Editing a nanobody against ribose 5-phosphate isomerase B

The starting design is a nanobody that sits across a helix and the neighbouring strands and loops of bacterial ribose 5-phosphate isomerase B. All structures and binding effects here are computed rather than measured, and may be mistaken.

Target: MIISIGSDHAGFKHKEEIKEILNKMGHKVLDMGTDNNDSCDYSVFAIKVAENVAMRLSDRGVLVCNTGIGMSIAANKVKGCYAALVRNNKDAFVSRHHNNSNIICFGAERNNPDEIKQMLEIWLNEEFDKGRHERRINLIKSYENNHFIGGSDE

Starting design: QVQLVESGGRLVQTGGSLRLSCAASGDTFGIYVMGWFRQAPGKEREFVAAINWDNGDTYYADSVAGRFTISRDNAKNTVALQMNSLKPEDTAIYYCAAASVSRGLKFRAYWGQGTQVTVSS

Folding the sequences together gives this model.
């Protein structure tokens, strides 16, 4: 897959290691920055990655900041992006299987690169389960489009 | 505003070559990636190739890897797509695209009008 990646200064070293992990998995990585350890604004990189995913220039996105929280918030402002902040393998699995996430966010203070490698292996290979989960995601899509939010269970 | 204008689409024979060009004009300062997409009749628009404007790295869909080359022209804000070993399945409208962030953190995706490429048997 083509995967866009971004980080702020706190996530920079993790981002560089994740690029290598993804390349070894056979993915192509589109690096949106940052490109050094100098202090910078996480929202710029989150939105660049999310816009790439929304326009289908890349298949998935990976974002890293200190906690991952800010990255998740910023990326989710972009229509068509479903960013999941994950901290463990179960989060990575569920975010794909149930929530059809197309962007994954990590906290550099929360997970080391070996843990992130395991989570990425899960996240990149799990399929969306659909069924009732698809209907619930479609309510979010309807909200994004300013369509009427239809409130029935399946 | 950024305007993207493609050129170079035409009819070519299988195995032939073709070069597409895309010129970006207007407020181009904030462009950070440019690329090409294509849409065949009855199919969704699909990614073809991109170039990272900041570092020059290039990216290709698996279906065109080794046959197509994206490059920046010597002229500013122009990208080219060299298409070699063309196949009938490469027949599509080819769209230039750019992603930009401008002053005030306004993010925009821009699309050209498209140029038709037809590869005959």
């Amino acid at each position: 897959m083509i995967i866009s990646i971004g980080s702020d200064h706190a996530g920079f070293k993790h981002k560089e290691e994740i690029k290598e992990i993804l390349n070894k998995m056979g993915h192509k990585v589109l690096d949106m920055g940052t490109d050094n350890n100098d202090s910078c604004d996480y929202s710029v990189f989150a939105i660049k990655v999310a816009e790439n995913v929304a326009m289908r220039l890349s298949d998935r996105g990976v974002l890293v900041c200190n906690t991952g929280i800010g990255m998740s918030i910023a990326a989710n402002k972009v229509k068509g992006c479903y960013a999941a902040l994950v901290r463990n393998n179960k989060d990575a699995f569920v975010s794909r299987h149930h929530n059809n996430s197309n962007i994954i966010c990590f906290g550099a203070e929360r997970n080391n690169p070996d843990e992130i490698k395991q989570m990425l292996e899960i996240w990149l290979n799990e399929e969306f389960d659909k069924g009732r989960h698809e209907r619930r995601i479609n309510l979010i899509k309807s909200y994004e489009n300013n369509h009427f939010i239809g409130g029935s269970d399946e | 505003q950024v305007q993207l204008v493609e050129s170079g689409g035409r009819l070519v024979q299988t195995g032939g070559s073709l070069r597409l060009s895309c010129a970006a004009s207007g407020d181009t300062f904030g462009i950070y990636v440019m690329g090409w997409f294509r849409q065949a009749p009855g199919k969704e628009r699909e990614f073809v190739a991109a170039i990272n404007w900041d570092n020059g790295d290039t990216y290709y869909a698996d279906s065109v890897a080794g046959r197509f080359t994206i490059s920046r022209d010597n002229a500013k804000n122009t990208v080219a797509l060299q298409m070699n070993s063309l196949k009938p399945e490469d027949t599509a409208i080819y769209y230039c695209a750019a992603a930009s962030v401008s002053r005030g953190l306004k993010f925009r995706a821009y699309w050209g009008q498209g140029t038709q490429v037809t590869v005959s048997s």

Numbering is sequential along each chain and follows no antibody scheme. The binder's Val33, Phe37, Phe47 and Ala50 gather around target Leu57, and its Glu44 forms a salt bridge with target Arg56. CDR2 lies along the strand spanning target Lys28 to Asp31, while CDR1 and CDR3 meet the helix spanning target Val44 to Met55. Each trial is compared with the baseline, the best design so far.

Trial 1 makes Tyr59→Glu in CDR2. The tyrosine rests against target Ile2, Lys28, Val29 and Leu30 and hydrogen-bonds to the Val29 backbone. The edit leaves the predicted hold on the target far looser than the baseline's. No reliable pose emerges, but a short, charged side chain is probably a poor cover for this largely nonpolar patch.

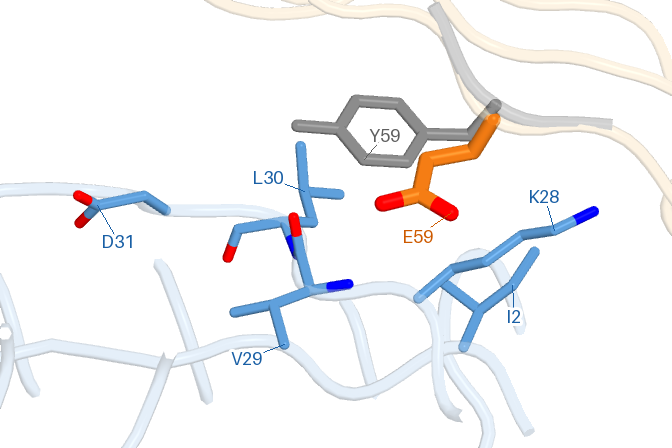
Tyr59→Glu laid onto the earlier pose, with the old side chain gray, the new one orange and target Ile2 and Lys28 to Asp31 blue. Each close-up shows one of several predicted models, with close polar atoms joined by dashes; the text goes by what most predictions agree on, which may be fewer bonds.

Trial 2 combines Tyr59→Lys, at that same patch, with Ala50→Gly, where the alanine touches target Leu57. Predicted binding goes sharply down, and the binder cannot be placed with confidence. Losing either the ring or the methyl group could cost nonpolar contact, and their effects cannot be separated.

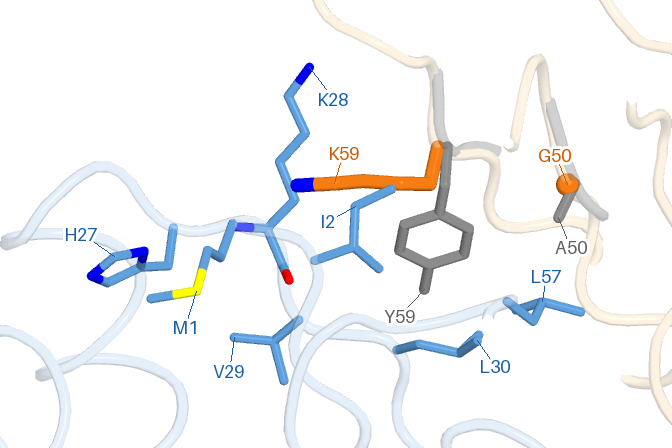
Tyr59→Lys and Ala50→Gly laid onto the earlier pose, near target Ile2, Lys28, Leu30 and Leu57.

Trial 3 makes Asp54→Gln in CDR2, where the aspartate only grazes target Lys48. The edit strengthens predicted binding and is carried forward. The glutamine brushes target Asp31, Met32 and Lys48. Removing a negative charge near Asp31 may help, though such light contacts explain little.

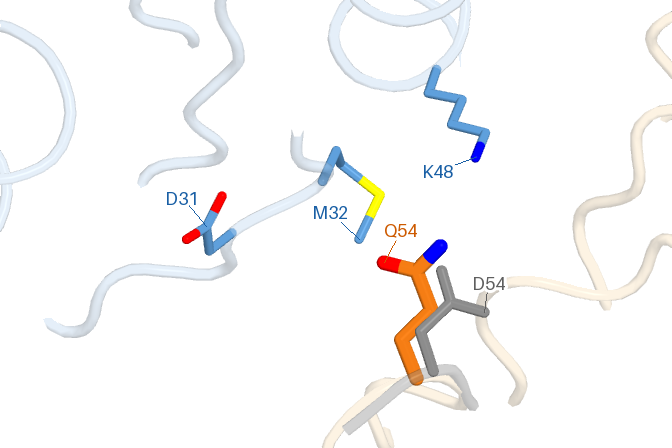
Asp54→Gln with target Asp31, Met32 and Lys48.

Trial 4 pairs Tyr32→Trp in CDR1 with Ala98→Met in CDR3. The tyrosine lies against target Met32 and Lys48, and the alanine just reaches target Met55. The modelled hold becomes far tighter, and both edits join the baseline. Trp32 keeps the tyrosine's partners, extends to target Glu51 and hydrogen-bonds to target Asn52, whereas Met98 makes no lasting target contact. The broad indole ring, with its NH donor, is a plausible source of the gain, but neither edit is tested alone.

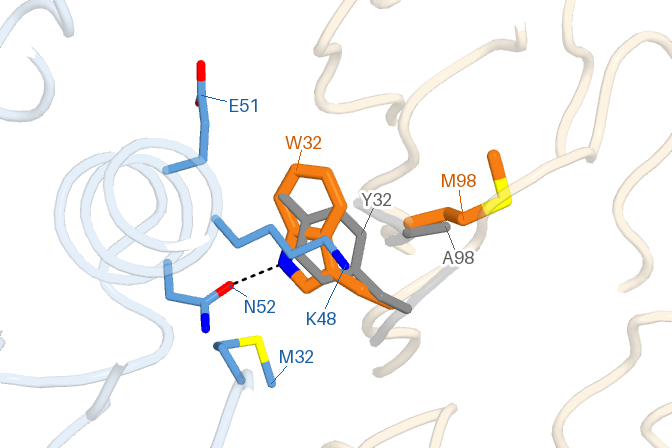
Tyr32→Trp and Ala98→Met with target Met32, Lys48, Glu51 and Asn52.

Trial 5 makes Phe107→Ile in CDR3. In the current baseline, the phenyl ring sits on Val44 and Ile47 of the target helix. Computed binding falls steeply, leaving no dependable pose. Isoleucine is also hydrophobic, so the ring's shape or reach seems to matter.

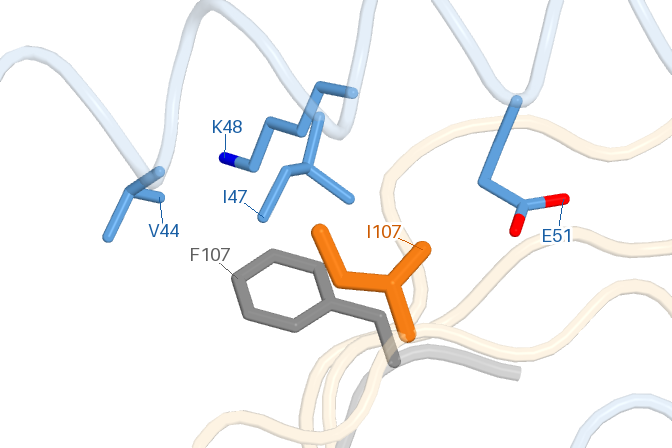
Phe107→Ile with target Val44, Ile47, Lys48 and Glu51.

Trial 6 changes the same ring with Phe107→Trp and adds Ala109→Met, where the alanine touches target Met55. Together they greatly weaken predicted binding, and the pose is uncertain. Both add bulk facing the helix, so crowding is plausible, although either could be responsible.

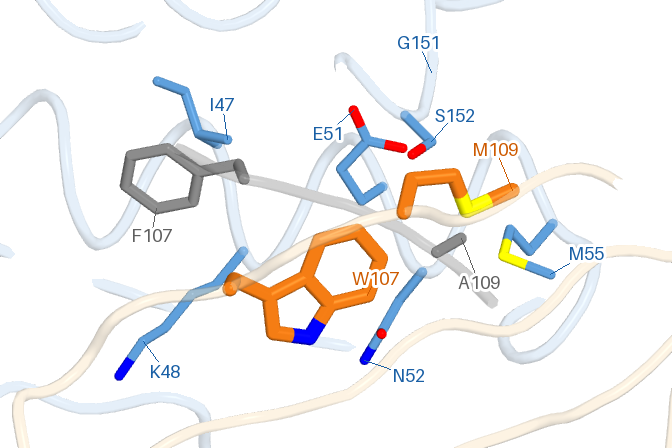
Phe107→Trp and Ala109→Met with target Ile47, Lys48, Glu51 and Met55.

Trial 7 joins Trp32→Glu with Phe107→Leu, replacing the ring that bonds to target Asn52 and the one that covers target Val44 and Ile47. The expected hold is far looser. No trustworthy pose results, perhaps because both CDR1 and CDR3 lose an aromatic contact with the helix.

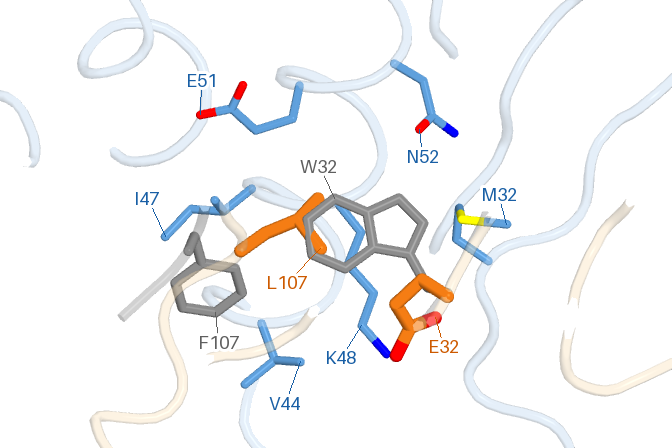
Trp32→Glu and Phe107→Leu laid onto the earlier pose, near target Met32, Val44, Ile47 and Asn52.

Trial 8 makes Phe107→Leu alone, again at target Val44 and Ile47. Predicted binding drops a long way, with no settled pose even though binder Trp32 remains. Leucine branches differently from isoleucine, yet it apparently cannot replace the flat ring either.

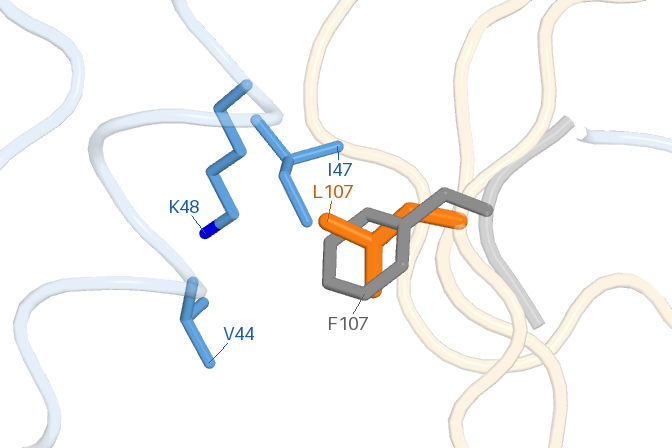
Phe107→Leu with target Val44, Ile47 and Lys48.

Trial 9 makes Trp32→Phe, where the indole meets target Met32, Lys48, Glu51 and Asn52. The edit severely weakens modelled binding, and the placement is unreliable. Phenylalanine is smaller and its ring cannot donate a hydrogen bond. Since the earlier tyrosine supports a pose without bonding to target Asn52, that lost bond may be only part of the reason.

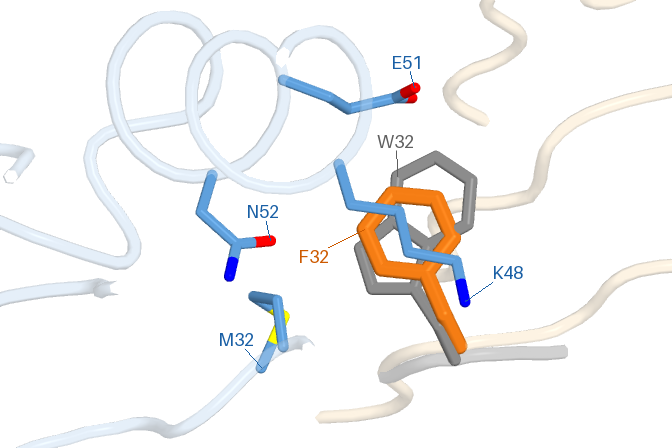
Trp32→Phe with target Met32, Lys48, Glu51 and Asn52.

Trial 10 makes Trp32→Gln, facing those same target residues. The predicted hold is far looser than the baseline's, and no clear pose forms. Glutamine can donate a hydrogen bond, which suggests that a donor without a broad ring is insufficient here.

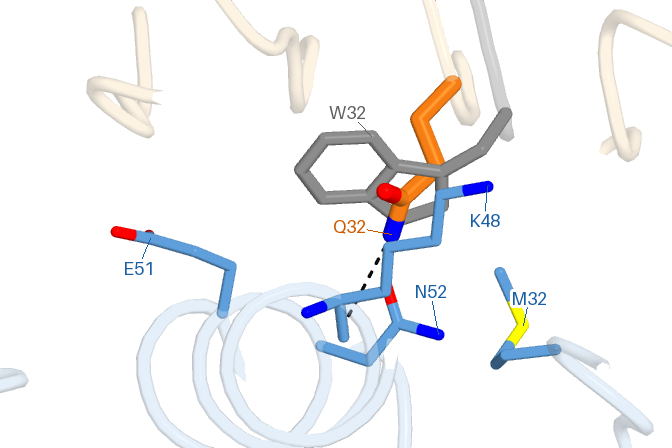
Trp32→Gln with target Met32, Lys48, Glu51 and Asn52.

Trial 11 makes Asn52→His in the binder's CDR2. This asparagine touches target Leu30 and hydrogen-bonds to the backbone of target Asp31. Computed binding goes down by a large margin. Yet histidine keeps both interactions, and the backbone of binder Arg45 gains a hydrogen bond to target Arg56. The contacts do not explain the loss.

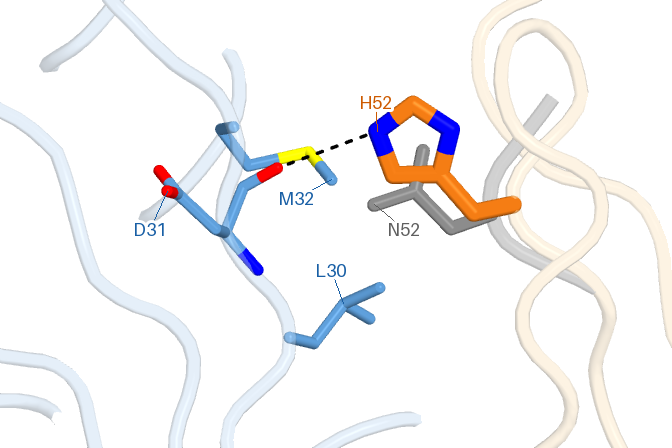
Binder Asn52→His with target Leu30, Asp31 and Met32.

Trial 12 makes Gln54→Leu, where the glutamine now only skims target Met32. The edit weakens predicted binding, even though leucine sits more fully against Met32. With the charged target residues Asp31 and Lys48 nearby, the site may prefer a neutral polar side chain to either a hydrocarbon or the original acid.

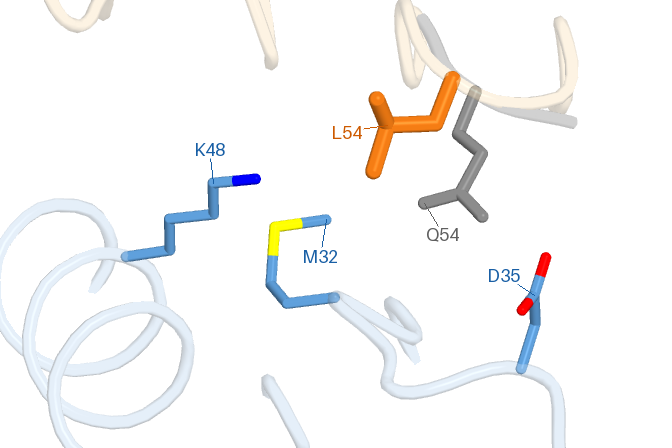
Gln54→Leu with target Met32, Asp35 and Lys48.

Trial 13 makes Arg108→Pro in CDR3. In the baseline, the arginine lies against Glu154, at the end of the target chain, and forms a salt bridge with it. The modelled hold becomes much looser, without a credible pose. Proline removes the charge and also restricts the backbone beside binder Phe107, so a distorted loop could matter as much as the lost bridge.

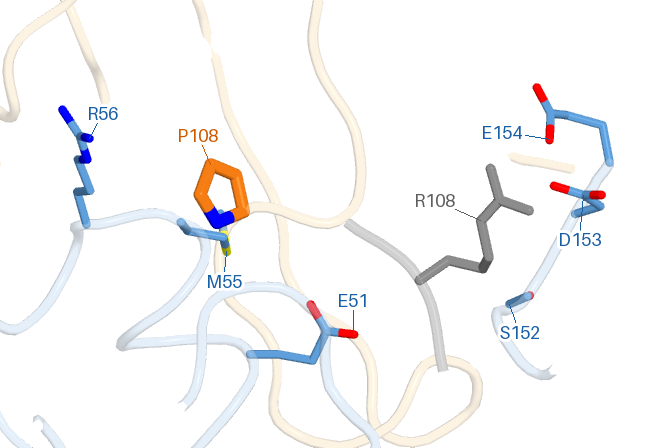
Arg108→Pro laid onto the earlier pose, near target Glu51, Met55 and Glu154.

Trial 14 makes Phe107→Thr, at the contact with target Val44 and Ile47. Expected binding falls heavily, and the pose is unresolved. A small, partly polar side chain probably leaves these hydrophobic residues poorly covered.

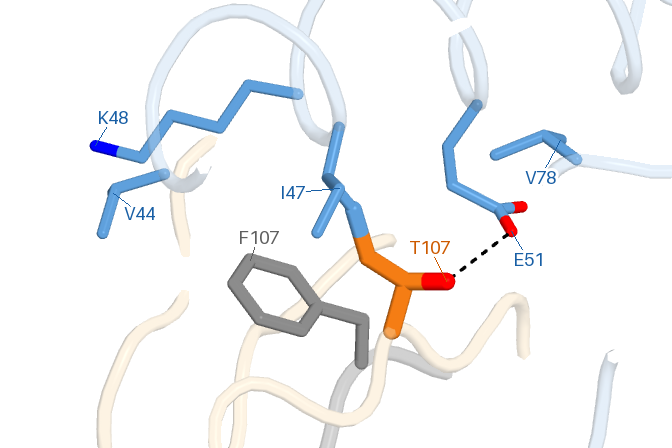
Phe107→Thr with target Val44, Ile47, Lys48 and Glu51.

Trial 15 makes Phe107→Val at the same contact. It greatly weakens predicted binding, again with no firm placement. Valine resembles threonine in shape but lacks the hydroxyl, so the missing ring is a likelier common cause than polarity.

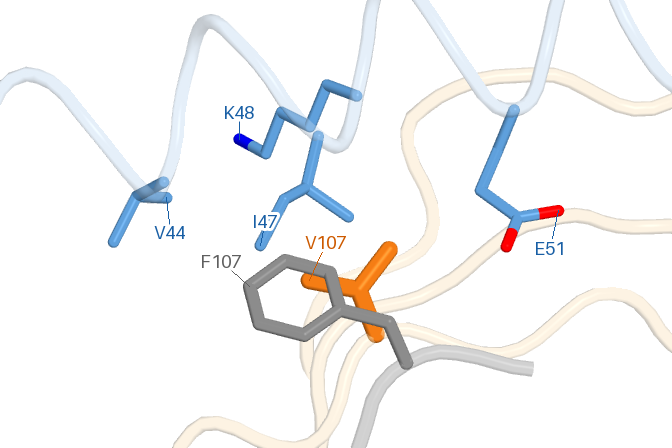
Phe107→Val with target Val44, Ile47, Lys48 and Glu51.

Trial 16 makes Gly104→Arg in CDR3, where the glycine has no persistent contact with the target. The edit leaves the predicted hold tighter and is kept. The arginine finds no stable target partner either, but binder Gln54 now hydrogen-bonds to target Lys48 and the backbone of target Met32. Replacing a flexible glycine may shift how the nanobody sits, though the contacts do not reveal how.

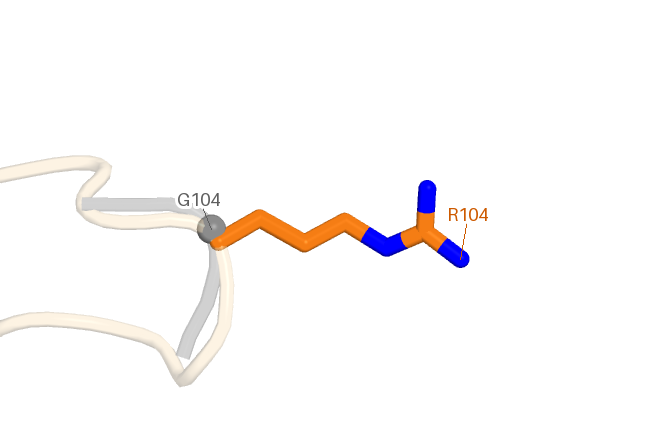
Gly104→Arg, with no target residue close enough to be drawn.

The best design carries Tyr32→Trp, Asp54→Gln, Ala98→Met and Gly104→Arg. It is predicted to bind far better than the starting design, and its interface is modelled with confidence.

Final design: QVQLVESGGRLVQTGGSLRLSCAASGDTFGIWVMGWFRQAPGKEREFVAAINWQNGDTYYADSVAGRFTISRDNAKNTVALQMNSLKPEDTAIYYCAMASVSRRLKFRAYWGQGTQVTVSS

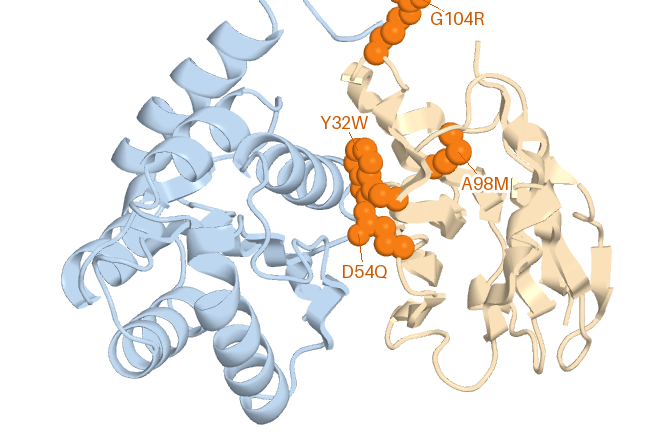
The whole final complex, with the target pale blue, the binder pale orange and the side chains that differ from the start as orange spheres.

Against this target, the predictions favor a particular aromatic side chain at each of three binder positions. Trp32 spans target Met32, Lys48 and Glu51 while bonding to target Asn52, Tyr59 covers target Ile2, Val29 and Leu30, and Phe107 covers target Val44 and Ile47. In CDR2 they favor neutral amides, with binder Asn52 and Gln54 bonding to the target backbone. They also favor arginine over glycine at binder position 104, apparently indirectly, while the contribution of Met98 remains unknown.

The best model retains the binder's nonpolar cluster around target Leu57 and its Glu44 bridge to target Arg56, and sets its Phe37, Ala109 and Trp111 against target Met55, although none of these is tested alone. The predictions argue against charged residues at binder position 59, smaller replacements for Trp32 or Phe107, histidine at 52, leucine at 54, proline at 108, and enlarging 107 and 109 together.